TsaB is a bacterial protein of the complex that adds a threonylcarbamoyl group to adenosine in certain tRNAs. Its site for the nanobody binder described here was a largely helical, hydrophobic surface with polar edges.

Target sequence: MILHIDTSGRKIIKVKLIDKGKAIKEMSKENEFGSQVLLPLIEKLMKSQKINFKDLKGIEVEKGPGSFTGLRVGVSVANALGFAFGIPVNGKKLETELQY

Starting nanobody: EVQLVESGGGVVQPGGSLRLSCAASGFIFSDSFMYWYRQAAGIERELIASITPVSRANYVKSVKGRFTISRDNSENTMYLQMNSLRAEDTGLYYCAKQSLFEWLALVVFGESNIYWGQGTLVTVSS

Predicted structure:
Amino acid sequence: MILHIDTSGRKIIKVKLIDKGKAIKEMSKENEFGSQVLLPLIEKLMKSQKINFKDLKGIEVEKGPGSFTGLRVGVSVANALGFAFGIPVNGKKLETELQY
Amino acid sequence: EVQLVESGGGVVQPGGSLRLSCAASGFIFSDSFMYWYRQAAGIERELIASITPVSRANYVKSVKGRFTISRDNSENTMYLQMNSLRAEDTGLYYCAKQSLFEWLALVVFGESNIYWGQGTLVTVSS
Repeated sequence: MILHIDTSGRKIIKVKLIDKGKAIKEMSKENEFGSQVLLPLIEKLMKSQKINFKDLKGIEVEKGPGSFTGLRVGVSVANALGFAFGIPVNGKKLETELQY
Repeated sequence: EVQLVESGGGVVQPGGSLRLSCAASGFIFSDSFMYWYRQAAGIERELIASITPVSRANYVKSVKGRFTISRDNSENTMYLQMNSLRAEDTGLYYCAKQSLFEWLALVVFGESNIYWGQGTLVTVSS
């Protein structure tokens, strides 16, 4: 099970859960000032499927092209989660490359 | 409601040991970041140890090598083993928690929200 975070768009934040290459649940929300929307959306997605973060095999995060602020927020959240639970981000320990 | 109940404090001589416990309820313990803080008289409360949901521990320099933080997610309990105690370790010891999203809010967005227990008193005296 993989959590996918997309904060690259100007107006829409998207999060989804992927199992064996298939998206099994997706949620989106309008990006109003960025920061206060992403965390509740991720929490809602995880609860809807009764999945714990410790059960994730990885996190995928969009690294661009896209919004400066959105990309930095998305990657920072993804890297923090990867650190907290010891799971890879984009297949590695940290995502450090963004494409503005 | 969130409850954090510390126990195990007491009076001990220098060089002695104590084990503190923090019983937790009212939140998902296994996803939470847990902390021990201490407060000596006339001093601000200071963080001394932290432990992640996957049991990775960090310590401030003054306790590293003497104190061990641990957690038992099946018992919703965190511990602090304190060895080689010194007079300067005297103080009120607090258990504290952050849910995962409270922790993310702090580390990504700079927003602090931490819940505290009542504290347990540790006195190290000769």

Residues were numbered sequentially along each chain, not by an antibody scheme. All structures and binding changes came from computation, and none was confirmed by measurement. Initially, the binder's CDR3 covered the target's helices around Leu39, Phe53, Val77 and Leu81, while CDR1 and CDR2 met target residues Phe83 to Phe85. Each trial altered the current lead, beginning with this design.

Trial 1 introduced Leu104Phe in CDR3, where the leucine lay against target Leu39 and Leu81. Predicted affinity fell sharply. The variant could not be placed reliably on the target, possibly because the ring was too bulky for this position.

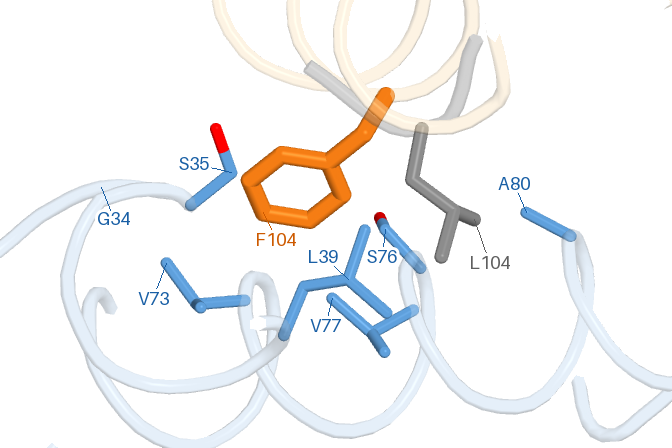
Leu104Phe, with the old side chain in gray, the new one in orange and target residues, including Leu39, Val77 and Ala80, in blue. The close-ups each come from a single predicted structure, whose polar contacts are dashed; a bond that most other predictions lack is treated as absent in the text.

Trial 2 made Val54Ile in CDR2, where the valine touched target Phe85. The computed result was an improvement in binding, and the variant became the current lead. Isoleucine kept the same partner, and its extra carbon may have covered the ring more fully.

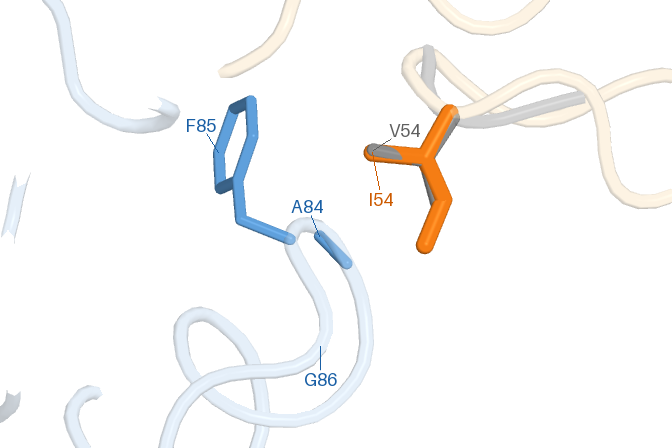
Val54Ile beside target Ala84, Phe85 and Gly86.

Trial 3 tested Phe33Gln/Phe101Met. Phe33 in CDR1 had rested on target Ala84, and Phe101 in CDR3 on target Leu39, Glu43 and Phe53. Against the current lead, the pair was predicted to lose heavily. No dependable complex emerged. Removing two rings probably cost nonpolar contact, although their effects were not separated.

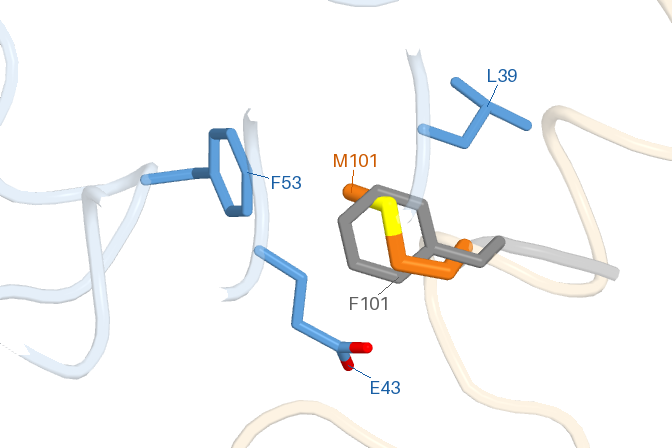
Phe101Met with target Leu39, Glu43 and Phe53.

Trial 4 placed Glu111Ser in CDR3, where the glutamate only grazed target Ser35. The binder's modelled hold loosened. Serine made no lasting contact, and binder Phe109 lost its packing against target Leu39, suggesting an indirect effect on the loop.

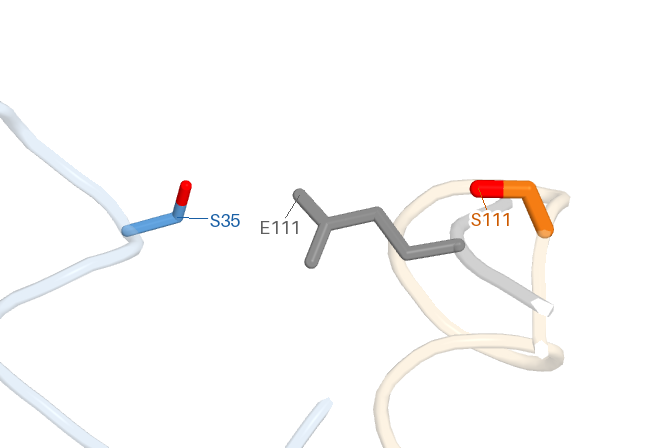
Glu111Ser near target Ser35.

Trial 5 combined Leu104Asn/Ala105Val in CDR3. The leucine had contacted target Leu39, Ala80 and Leu81, while the alanine brushed Leu39. Modelling suggested that the pair severely hindered recognition. The binding geometry became uncertain, plausibly because a polar amide suited this hydrophobic patch poorly, though the valine may have contributed.

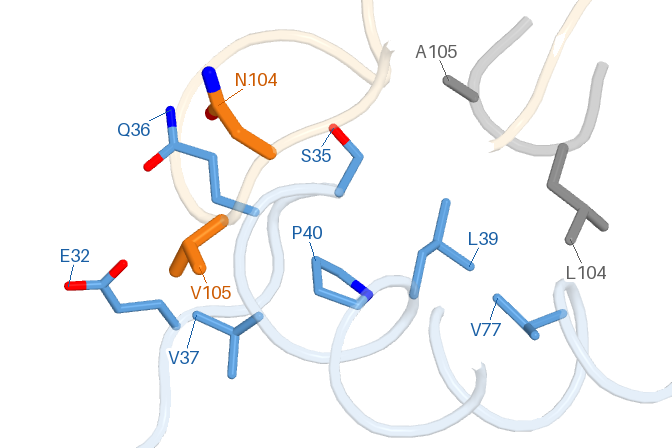
Leu104Asn/Ala105Val laid onto the earlier design's pose, near target Gln36, Leu39, Pro40 and Val77.

Trial 6 introduced Val108Asn in CDR3, where the valine sat against target Ser76 and Val77. Computed affinity dropped steeply, and no reliable bound arrangement was found. Burying an amide without hydrogen-bond partners is costly, which may explain the loss.

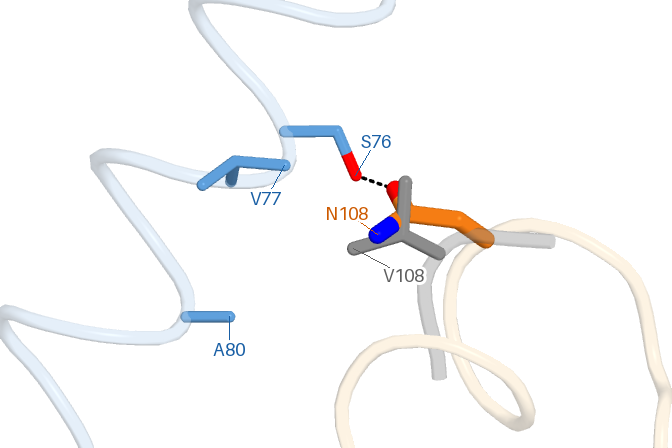
Val108Asn with target Ser76, Val77 and Ala80.

Trial 7 tested Asp31Phe/Leu104Val. Asp31 in CDR1 had touched target Phe85, and the leucine target Leu39, Ala80 and Leu81. The expected result was a large loss of binding. The variant had no well-defined placement. Valine may have been too short to fill the leucine's space, or the new ring may have crowded CDR1.

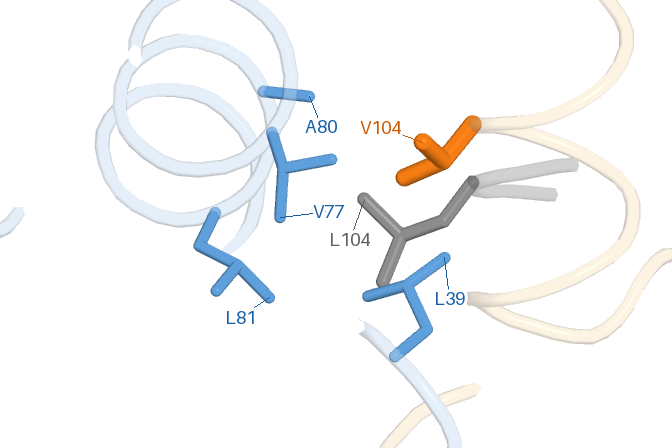
Leu104Val among target Leu39, Val77, Ala80 and Leu81.

Trial 8 made Phe33Trp/Glu111Thr, replacing a ring that lay on target Ala84 and a glutamate that skimmed target Ser35. In the prediction, the pair fell far behind the current lead. No trustworthy complex was obtained, so an oversized indole and a disturbed CDR3 both remained possible causes.

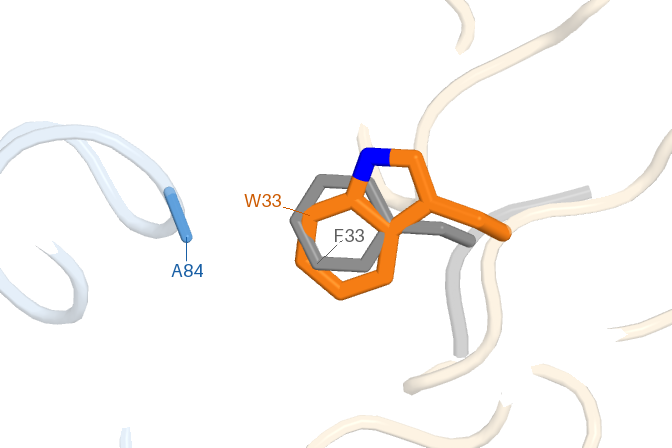
Phe33Trp beside target Ala84.

Trial 9 combined Arg56Met/Phe101Arg. Arg56 in CDR2 had lightly touched target Phe83 and Gly86, while the phenylalanine met target Leu39, Glu43 and Phe53. The predicted grip on the target weakened. Binder Arg101 lay along target Leu39, Pro40 and Glu43 and formed a salt bridge with the last, but did not reach Phe53. The methionine had no stable partner, and binder Phe109 lost target Leu39. The new ion pair apparently did not repay these losses.

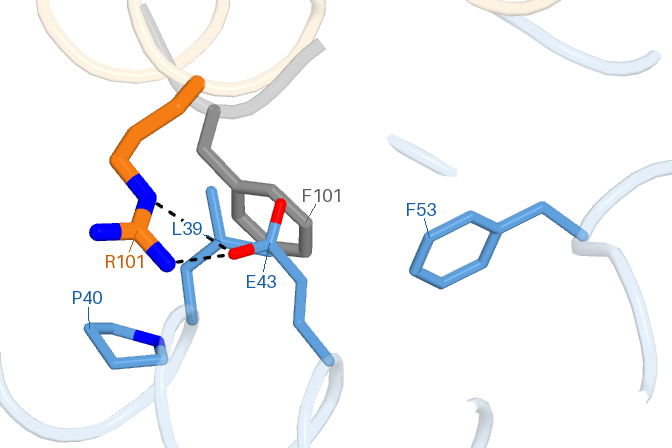
Phe101Arg with target Leu39, Pro40, Glu43 and Phe53.

Trial 10 made Phe101Leu alone, replacing the same ring on target Leu39, Glu43 and Phe53. Modelling suggested that recognition was about the same, and the current lead was retained. Leucine kept the first two contacts but not the third, implying that a branched hydrophobic side chain could do most of the ring's work.

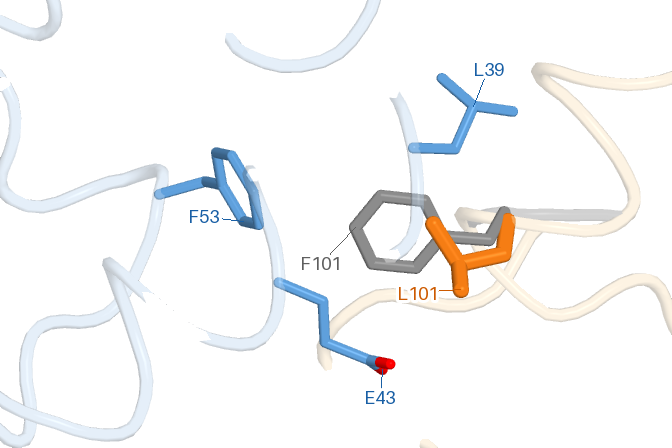
Phe101Leu with target Leu39, Glu43 and Phe53.

Trial 11 introduced Ile54Phe/Arg56Asn in CDR2, where the isoleucine contacted target Phe85 and the arginine grazed target Phe83 and Gly86. Predicted affinity fell greatly, leaving no convincing binding mode. Phenylalanine may have exceeded the available room, but the effect of the asparagine was not isolated.

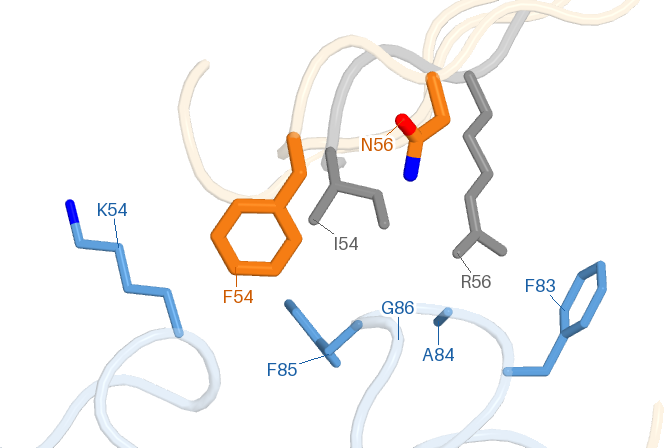
Ile54Phe/Arg56Asn near target Lys54, Phe83, Phe85 and Gly86.

Trial 12 tested Arg56Met/Phe109Tyr. The arginine had brushed target Phe83 and Gly86, and Phe109 in CDR3 had covered target Gly34, Ser35, Leu39 and Val73. The computed result was a loss of binding. Methionine just reached target Phe83, and tyrosine retained only target Leu39 and Val73. The hydroxyl may have shifted the ring, although removing the arginine could also have mattered.

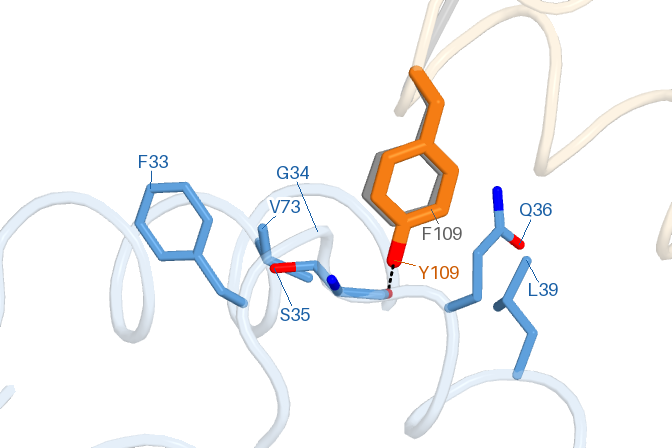
Phe109Tyr with target Gly34, Ser35, Leu39 and Val73.

Trial 13 made Glu111Asp, shortening the side chain that skimmed target Ser35. Against the current lead, it was predicted to lose on binding. Aspartate kept the charge and gained a hydrogen bond to target Gln36, so the contacts did not explain the result.

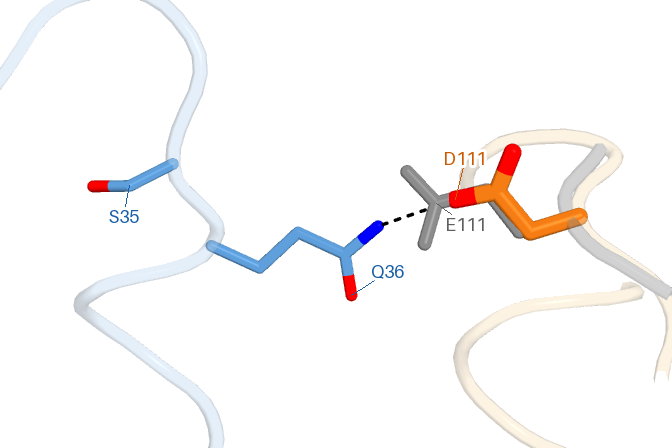
Glu111Asp near target Ser35 and Gln36.

Trial 14 combined Ile54Glu/Val108Thr, at positions that had rested on target Phe85 and on target Ser76 and Val77, respectively. The modelled hold loosened drastically, and the binder's placement became unreliable. Both substitutions put polar groups in place of nonpolar ones, and either could have been responsible.

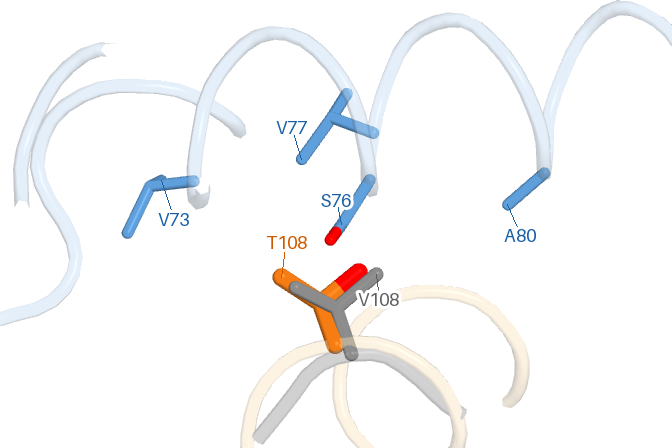
Val108Thr with target Val73, Ser76, Val77 and Ala80.

Trial 15 tested Leu100Ile/Ser112Gly in CDR3. The leucine had contacted target Phe53, Leu81 and Phe85, while the serine had no persistent partner. Modelling suggested that the pair enhanced recognition, and it was carried into the current lead. Isoleucine kept the same contacts, glycine made no steady ones, and binder Phe109 gained target Val77. Altered branching or a freer backbone may have let the loop settle better, but neither substitution could be credited alone.

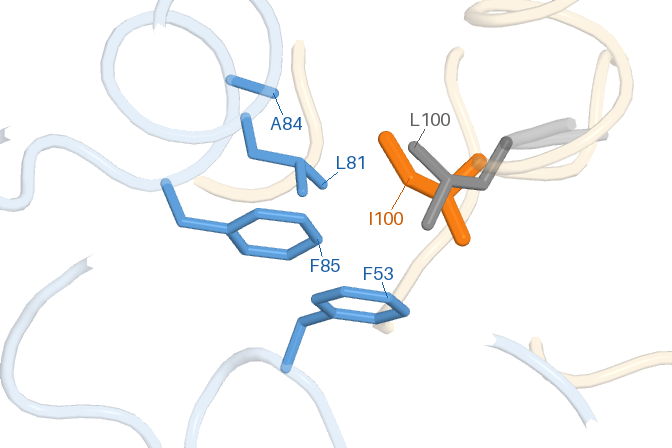
Leu100Ile among target Phe53, Leu81, Ala84 and Phe85.

Trial 16 introduced Ala105Met/Phe109Ser in CDR3. The alanine had grazed target Leu39, and the phenylalanine had lain against target Gln36, Leu39, Val73 and Val77. Predicted affinity fell steeply. Methionine packed against target Leu39, but serine held no contact and binder Val108 lost target Val77. Loss of the ring probably outweighed anything the methionine added.

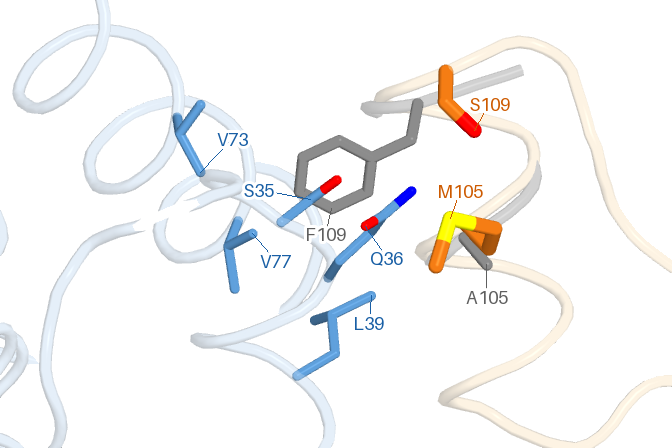
Ala105Met/Phe109Ser with target Gln36, Leu39, Val73 and Val77.

The best design was that of trial 15, carrying Val54Ile/Leu100Ile/Ser112Gly. It was predicted to bind far better than the starting nanobody, and its interface was modelled with confidence.

Final nanobody: EVQLVESGGGVVQPGGSLRLSCAASGFIFSDSFMYWYRQAAGIERELIASITPISRANYVKSVKGRFTISRDNSENTMYLQMNSLRAEDTGLYYCAKQSIFEWLALVVFGEGNIYWGQGTLVTVSS

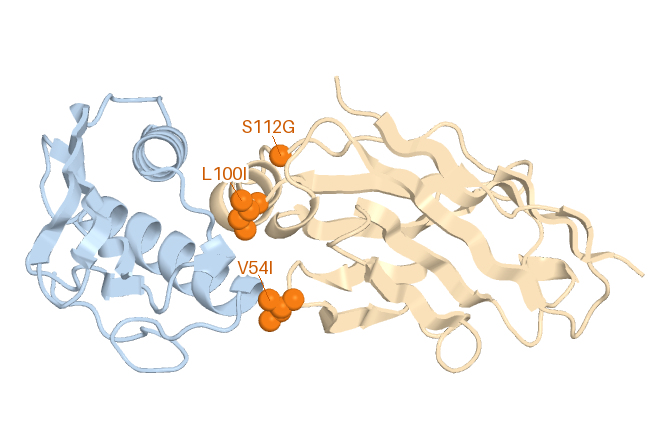
The whole final complex, with the target in pale blue, the binder in pale orange and the side chains that differ from the start as orange spheres.

Overall, the predictions favored a hydrophobic CDR3 closely fitted to the target's helices. They supported isoleucine at binder position 100, against target Phe53, Leu81 and Phe85, in combination with glycine at 112. They also favored phenylalanine or leucine at 101, leucine at 104 between target Leu39 and Leu81, valine at 108 on target Ser76 and Val77, and phenylalanine at 109 against target Leu39 and Val73. Binder Trp103 covered target Ala80, Phe83 and Ala84 but was never varied.

Outside CDR3, the preferred binder placed Ile54, with Asp31 and Pro53, on target Phe85, kept its Phe33 on target Ala84, and hydrogen-bonded its Arg56 to the backbone of target Phe83. The predictions argued against a ring at binder position 104, an amide at 108, and shortening Glu111 despite its marginal contact. On the less direct evidence of paired substitutions, they also disfavored replacing binder Phe33 or Arg56, a ring at 54, a smaller residue at 104, and polar or charged side chains at 54, 101, 104 or 109.